Side-chain substitutions in a nanobody designed against NrdH-redoxin

The target is NrdH-redoxin from Pseudomonadota, with the sequence: MPERHLTLFTRTGCPLCDEMAEQVRARAGTYRLIEVDVDKDPALKARFGWDVPLLFDGDTEIFRHEFDAVAFGVWLVHA

The starting binder is a 121-residue nanobody: QVQLVESGGGLVQPGGSLRLSCAASGFTERVISDNWVRQPPGKGLEWVSGINGNGDRTTYADSVEGRFTIIRDNDKKMVYLQMTSLKTEDTAVYYCARYYISSSGRLGKHEGQGTQVTVSS

The two are predicted to dock like this:
Amino acid sequence: MPERHLTLFTRTGCPLCDEMAEQVRARAGTYRLIEVDVDKDPALKARFGWDVPLLFDGDTEIFRHEFDAVAFGVWLVHA
Amino acid sequence: QVQLVESGGGLVQPGGSLRLSCAASGFTERVISDNWVRQPPGKGLEWVSGINGNGDRTTYADSVEGRFTIIRDNDKKMVYLQMTSLKTEDTAVYYCARYYISSSGRLGKHEGQGTQVTVSS
Repeated sequence: MPERHLTLFTRTGCPLCDEMAEQVRARAGTYRLIEVDVDKDPALKARFGWDVPLLFDGDTEIFRHEFDAVAFGVWLVHA
Repeated sequence: QVQLVESGGGLVQPGGSLRLSCAASGFTERVISDNWVRQPPGKGLEWVSGINGNGDRTTYADSVEGRFTIIRDNDKKMVYLQMTSLKTEDTAVYYCARYYISSSGRLGKHEGQGTQVTVSS
């Protein structure tokens, strides 16, 4: 199976972003977490800057702002 | 108008059985899964069981595997949770939850109002 990549849109100095990253990394899985700092890309800053953190799988936003353990588990198993 | 309505909760003795029902109506979005989630008194939400959108995969939390069965009837737009060998720790409000992909590409959740299950001697 191809390796699954999850993308976390984040920024420096964001406690919710740090928490979401920590929770995703702590859960072993068959995916790699790619963290993207929205402040380094004007288009991302405009699109997501007030909504960080956001967790994506491809084009699908799984959840934003706070880690949701139930949604995460459901997505990984049933998506 | 999207609705999920749970029913079938009640008071039952340990070792007993109960079947929860979830009636789903008004949905047009792409369904990822239907799930049962419970909230024991004074605790957070705990996922119990799920069935994926096409119905070919069912999953269960370790604590309920072998005792609970999730069933979906697409013709009747119903999801069931058949519970057997109930224990006092199964006491909770049980919610039916549907995860779906919205038109904006976001994972969304609809959740019913819940049905109370109380297991006590």

Residues are numbered sequentially along each chain, not by an antibody scheme. All structures and binding changes described here are computed predictions, and none has been checked by measurement.

The site has two parts. One is a target helix bearing Val70, Ala71, Val74, Trp75, Val77 and His78, followed by Ala79. Binder residues Ile32, Ile101 and Leu107 gather around Trp75, while Ser33, Asn52 and Thr59 meet His78. The other is a target strand comprising Thr60, Glu61, Ile62 and Arg64, preceded by Asp59 in a loop. Binder residues 105 to 107 run alongside it. Each variant is compared with the parent sequence, meaning the best design so far.

The combination of Gly50 to Ser, Asn52 to Thr and Leu107 to Asn, applied to the starting nanobody, yields a much looser predicted binder. In the parent, Gly50 grazes target His78, Asn52 rests against it, and Leu107 lies on target Ile62 and Trp75. The variant has no reliable modelled position on the target, so its contacts are unknown. A polar amide plausibly suits that nonpolar patch poorly, although the three effects cannot be separated.

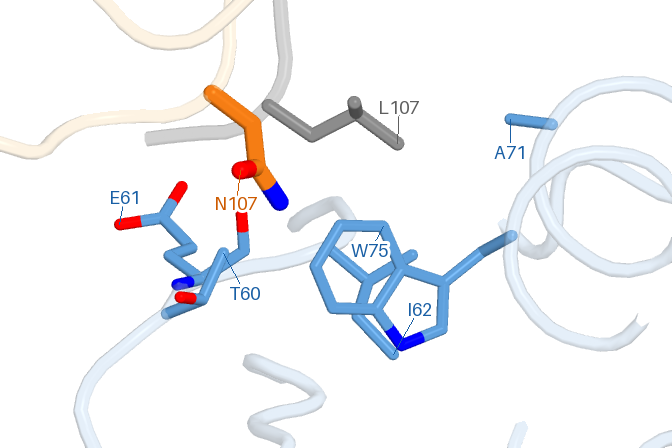
Leu107 to Asn is overlaid on the parent's pose, with the old side chain gray, the new one orange, and target residues, including Ile62 and Trp75, blue. The close-ups each come from a single predicted structure, whose polar contacts are dashed; the text counts only contacts that most of the models share.

The Leu107 to Val variant is predicted to bind less tightly than the parent sequence. Besides touching Ile62 and Trp75, Leu107 forms a main-chain hydrogen bond with target Glu61. Valine is also nonpolar, but it is shorter and branches closer to the backbone. Its placement is uncertain, but the result suggests that reach and shape matter here as well as hydrophobicity.

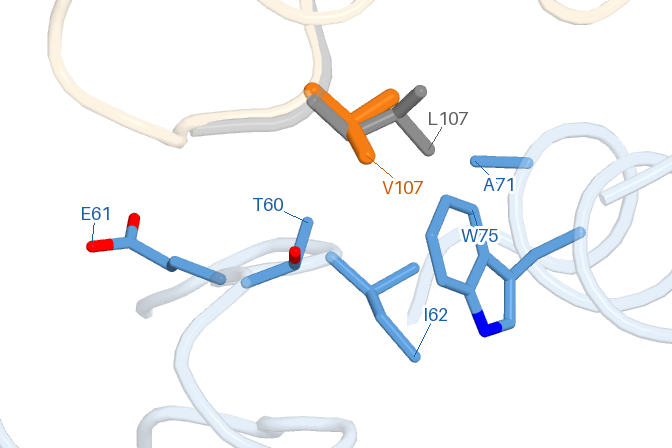
Leu107 to Val is shown with target Glu61, Ile62 and Trp75.

There is reason to expect that Ile32 to Arg, Ser33 to Arg and Gly50 to Asp together make binding far weaker. Ile32 normally spans target Trp75, His78 and Ala79, and the other two positions also border His78. No dependable complex emerges. Three charged groups may be hard to accommodate where the parent uses small or nonpolar residues.

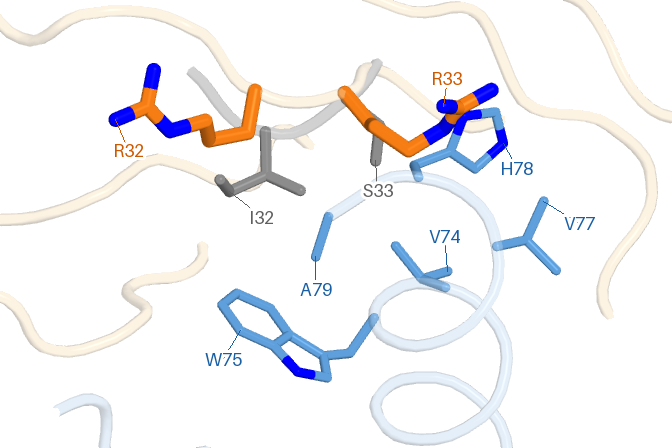
Ile32 to Arg and Ser33 to Arg are overlaid on the parent's pose near target Trp75, His78 and Ala79.

Carrying Ser33 to Leu alone, the binder is greatly impaired in predicted binding. The small serine fits against target His78, whereas the leucine variant cannot be placed with confidence. A reasonable inference is that this spot has little room for a larger side chain.

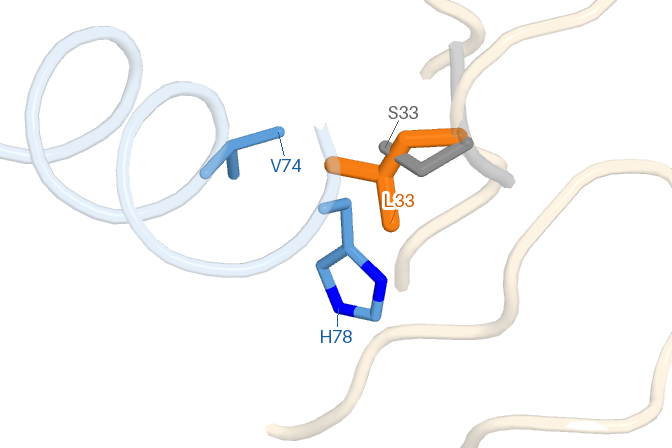
Ser33 to Leu is overlaid on the parent's pose beside target Val74 and His78.

Ser102 to Asp likely makes the nanobody a tighter binder, according to the prediction. Neither serine nor aspartate keeps a steady contact with the target, so direct contacts do not explain the gain. The substitution is carried forward into the parent sequence.

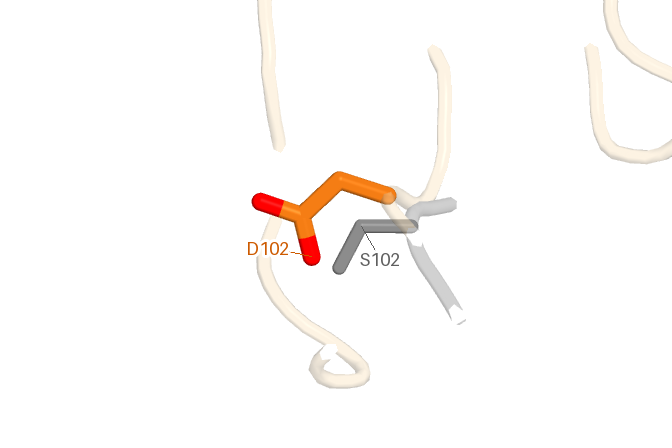
Ser102 to Asp is shown with no target residue near enough to draw.

Applying Asn35 to Asp, Arg57 to Thr and Gly105 to Leu to this new parent yields a much looser predicted binder. In the parent, Asn35 touches target Val74, Arg57 brushes Val77 and His78, and the Gly105 backbone hydrogen bonds to that of Glu61. The variant's contacts are unresolved. A charge beside nonpolar Val74 could be costly, but this variant isolates no single cause.

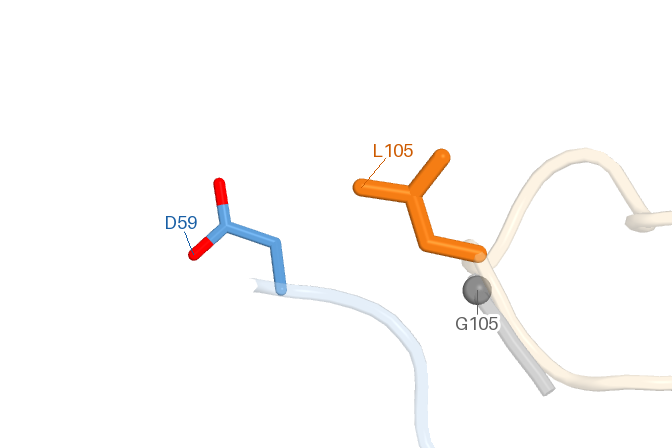
Gly105 to Leu is overlaid on the parent's pose beside target Asp59.

The Gly53 to Ala variant is computed to bind about as tightly as the parent sequence. Position 53 has no persistent target contact before or after. Elsewhere, binder Arg57 settles against target Val77 while binder Arg106 loses its packing against target Arg64. The added methyl group appears tolerated, but the parent stays as it is.

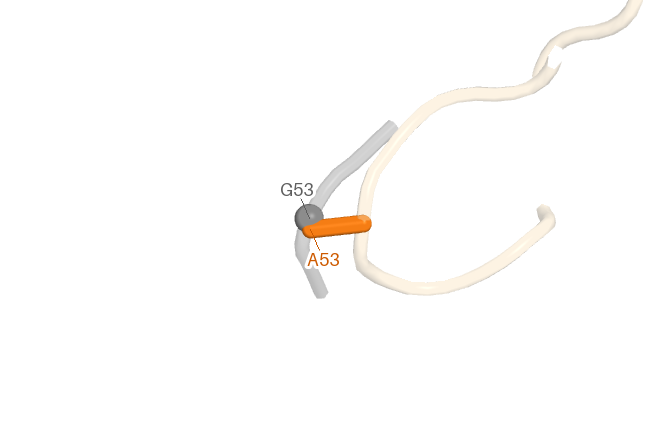
Gly53 to Ala is shown with no target residue close enough to include.

Ile101 to Ser, Gly105 to Arg and Leu107 to Tyr are together expected to make binding far weaker. The parent's Ile101 and Leu107 both contact target Trp75, and Gly105 pairs with the target strand. With no trustworthy structure for the variant, one can only infer that shrinking one of the tryptophan's partners while enlarging another spoils the fit.

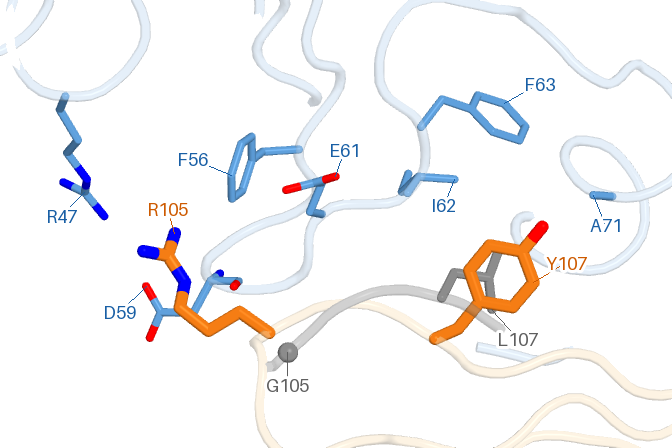
Leu107 to Tyr and Gly105 to Arg are overlaid on the parent's pose among target residues including Asp59, Glu61 and Ile62.

With Gly50 to Asn, Asn52 to Ser and Tyr99 to Asn, the binder is severely impaired in modelled binding. In the parent, Tyr99 covers target Ala71 and Val74, while Asn52 meets His78 through packing and a backbone hydrogen bond, with Gly50 nearby. The variant has no well-defined placement. Losing the aromatic cover over those two nonpolar residues is one possible cause, and disturbance around His78 is another.

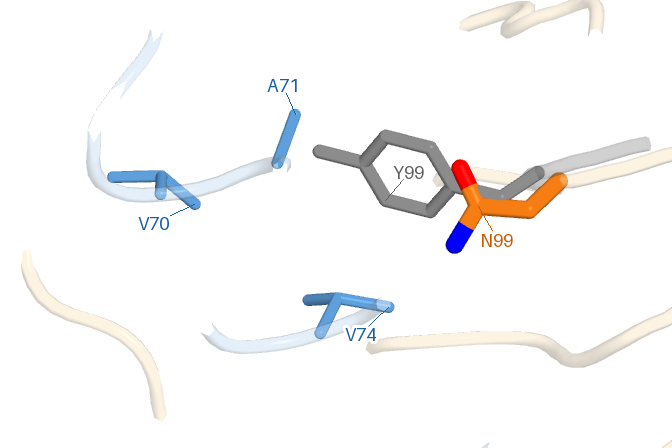
Tyr99 to Asn is overlaid on the parent's pose near target Val70, Ala71 and Val74.

Ile32 to Thr, Ser33 to Thr and Leu107 to Val are predicted to make the nanobody a much looser binder. These modest chemical changes affect partners of target Ile62, Trp75 and His78 at once, and the new contacts cannot be assigned. Because valine at 107 alone gives a smaller loss, one or both threonines probably add to the damage.

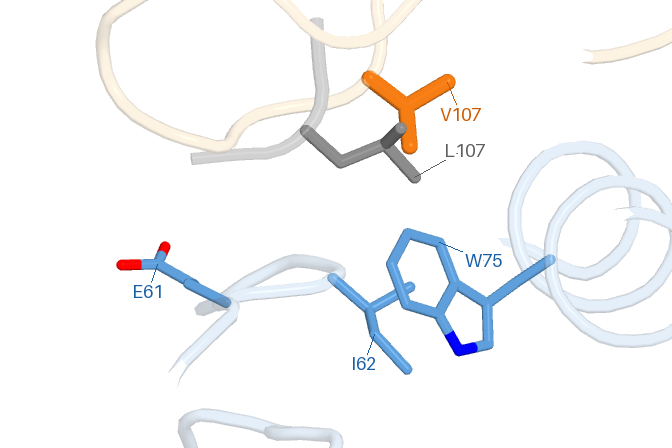
Leu107 to Val appears beside target Glu61, Ile62 and Trp75.

Asn35 to Met, applied by itself, yields a far looser binder in the prediction. Asn35 touches target Val74, so a nonpolar replacement might seem suitable, yet no convincing complex results. The longer methionine may crowd the helix, or the binder may need the amide to hold its own shape.

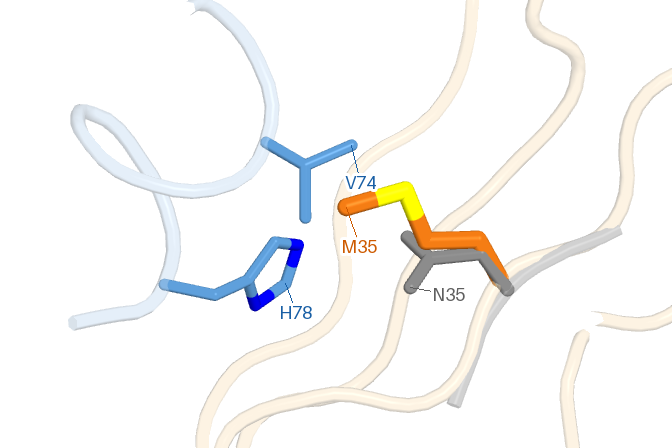
Asn35 to Met is overlaid on the parent's pose near target Val74 and His78.

The variant with Gly50 to Thr, Gly105 to Arg and Arg106 to His is computed to bind much less tightly than the parent sequence. Arg106 ordinarily forms a salt bridge with target Glu61, despite lying near the like charge of target Arg64. Histidine is shorter and mostly neutral, making it an unlikely stand-in. The variant's geometry is uncertain, and replacing the glycines near His78 and Glu61 may also contribute.

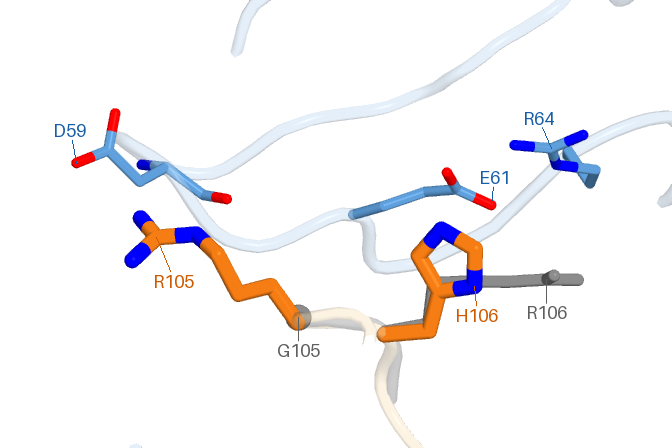
Gly105 to Arg and Arg106 to His are overlaid on the parent's pose with target Asp59, Glu61 and Arg64.

There is reason to expect that Ile51 to Leu, Ile101 to Arg and Leu107 to His make binding much weaker. Ile51 only skims target His78, whereas Ile101 and Leu107 give Trp75 its aliphatic surroundings. No reliable new contacts can be read, but charged or polar groups at those two positions are the more obvious suspects.

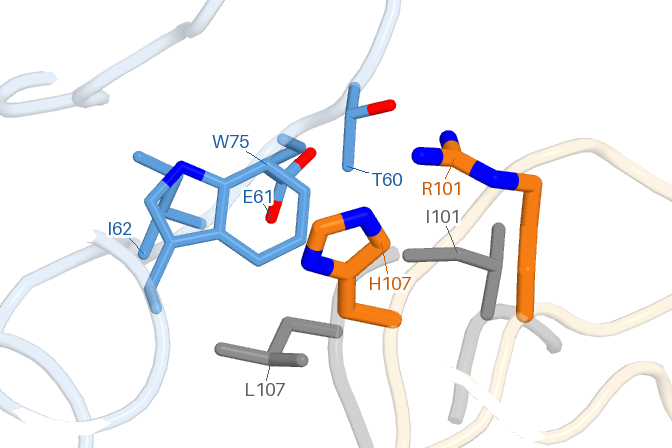
Leu107 to His and Ile101 to Arg are overlaid on the parent's pose near target Thr60, Ile62 and Trp75.

Carrying Asn52 to Leu, Tyr99 to Phe and Arg106 to Tyr, the binder is strongly impaired in predicted binding. The original residues engage target His78, the Ala71 and Val74 patch, and Glu61, respectively, and the variant finds no clear placement. Phenylalanine preserves the ring at 99, but tyrosine at 106 cannot supply the positive charge for a salt bridge. Whether the Tyr99 hydroxyl matters remains open.

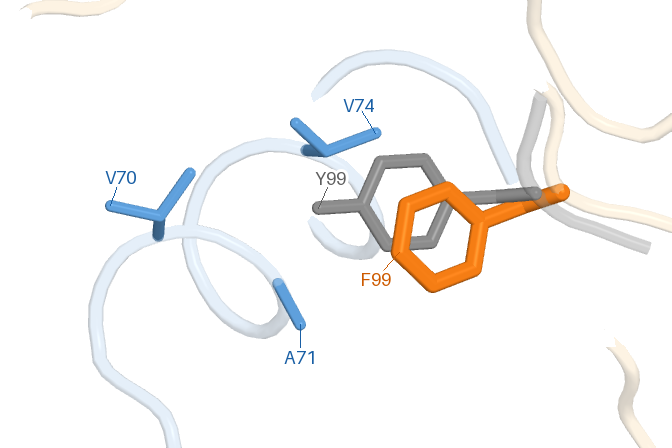
Tyr99 to Phe is overlaid on the parent's pose beside target Val70, Ala71 and Val74.

Ser33 to Asp likely makes a far looser binder, as computed. Serine's contact with target His78 again gives way to an uncertain complex. Since nonpolar leucine and acidic aspartate both fare badly here, their greater size is the simplest shared explanation.

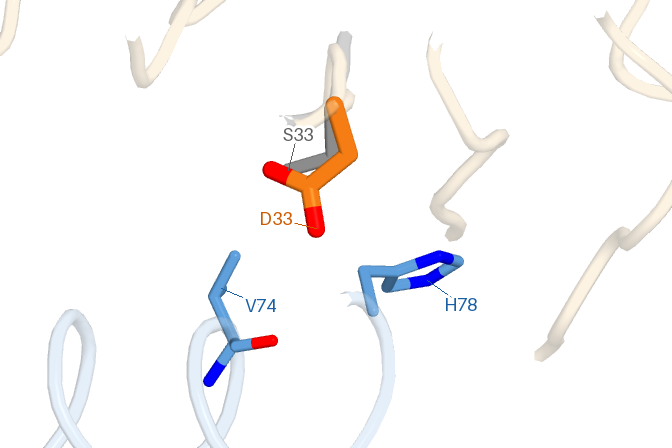
Ser33 to Asp is overlaid on the parent's pose beside target Val74 and His78.

Arg106 to Ile, applied alone, yields a much looser predicted binder. Arginine lies against target Glu61 and Arg64 and pairs its charge with the glutamate. Although the variant's contacts are uncertain, isoleucine has neither that charge nor that reach. The salt bridge and packing thus appear to outweigh any repulsion from Arg64.

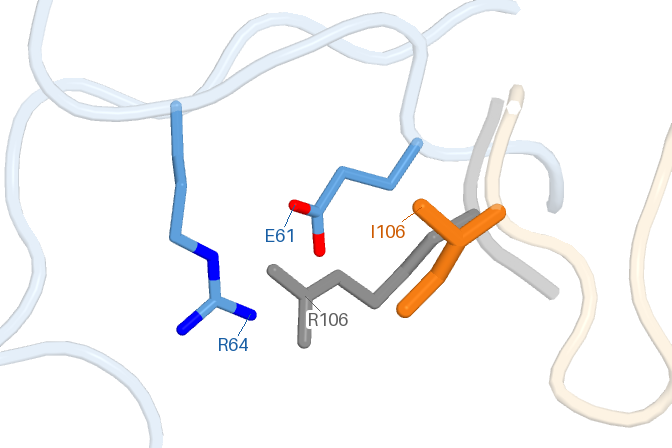
Arg106 to Ile is shown with target Glu61 and Arg64.

The variant with Ile51 to Leu, Gly53 to Ala and Gly105 to Leu is predicted to bind more tightly than the parent sequence. Leu105 keeps the main-chain hydrogen bond to target Glu61 and adds packing against Asp59. Position 51 still only skims His78, position 53 has no steady contact, and binder Arg106 loses its packing against target Arg64. Since Ala53 alone is neutral, the new Leu105 contact is an attractive explanation, though no variant isolates it. The earlier loss involving Leu105 probably reflects its companions at 35 and 57. All three substitutions are carried forward.

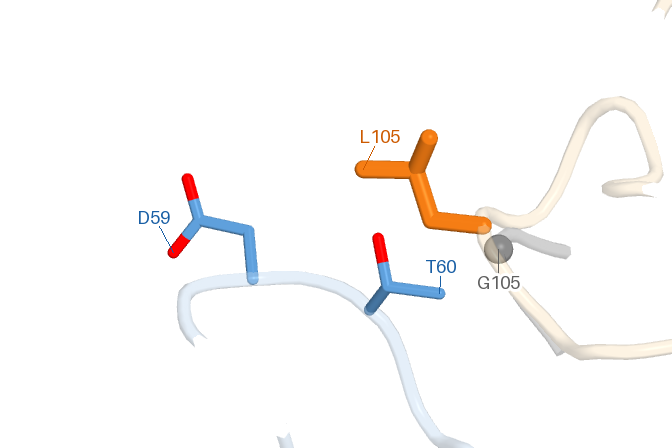
Gly105 to Leu is shown with target Asp59 and Thr60.

Ser33 to Tyr, Leu51 to Phe and Leu107 to Ile are expected to make binding far weaker than in this updated parent. Two bulky rings replace residues bordering target His78, and the side chain facing Ile62 and Trp75 changes its branching. The complex cannot be modelled reliably, but the loss agrees with the sensitivity already seen at 33 and 107.

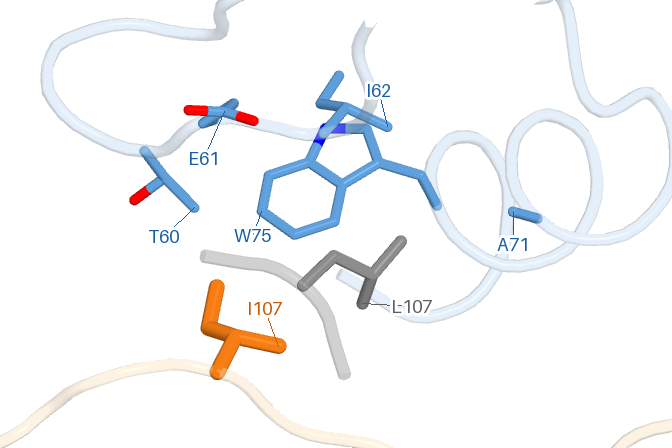
Leu107 to Ile is overlaid on the parent's pose near target Glu61, Ile62 and Trp75.

The best design overall combines Ile51 to Leu, Gly53 to Ala, Ser102 to Asp and Gly105 to Leu. It is predicted to bind far better than the starting nanobody, with moderate confidence in its modelled interface. Its sequence is: QVQLVESGGGLVQPGGSLRLSCAASGFTERVISDNWVRQPPGKGLEWVSGLNANGDRTTYADSVEGRFTIIRDNDKKMVYLQMTSLKTEDTAVYYCARYYIDSSLRLGKHEGQGTQVTVSS

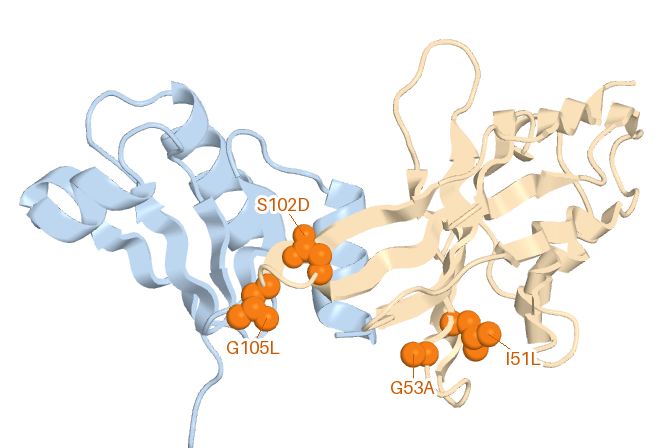
The final complex shows the target in pale blue and the binder in pale orange, with side chains that differ from the start as orange spheres.

Against this target, the predictions favor closely fitted nonpolar cover for the helix. Binder Ile32, Ile101 and Leu107 surround target Trp75, binder Tyr99 covers Ala71 and Val74, and binder Trp47 meets Val70. Around target His78 they favor compact polar residues: Ser33, Asn52 and the hydrogen-bonding Thr59. Of all these, only Ser33 and Leu107 are supported by single substitutions.

Along the strand, they favor main-chain hydrogen bonds from binder positions 105 and 107 to target Glu61, with Arg106 supplying a salt bridge. Leucine at 105 is favored in the company of Leu51 and Ala53, and aspartate at 102 helps without a steady contact. The changes to avoid are enlarging Ser33, putting methionine at 35, removing the long cationic side chain at 106, shortening Leu107 and, less certainly, surrounding target Trp75 with polar groups.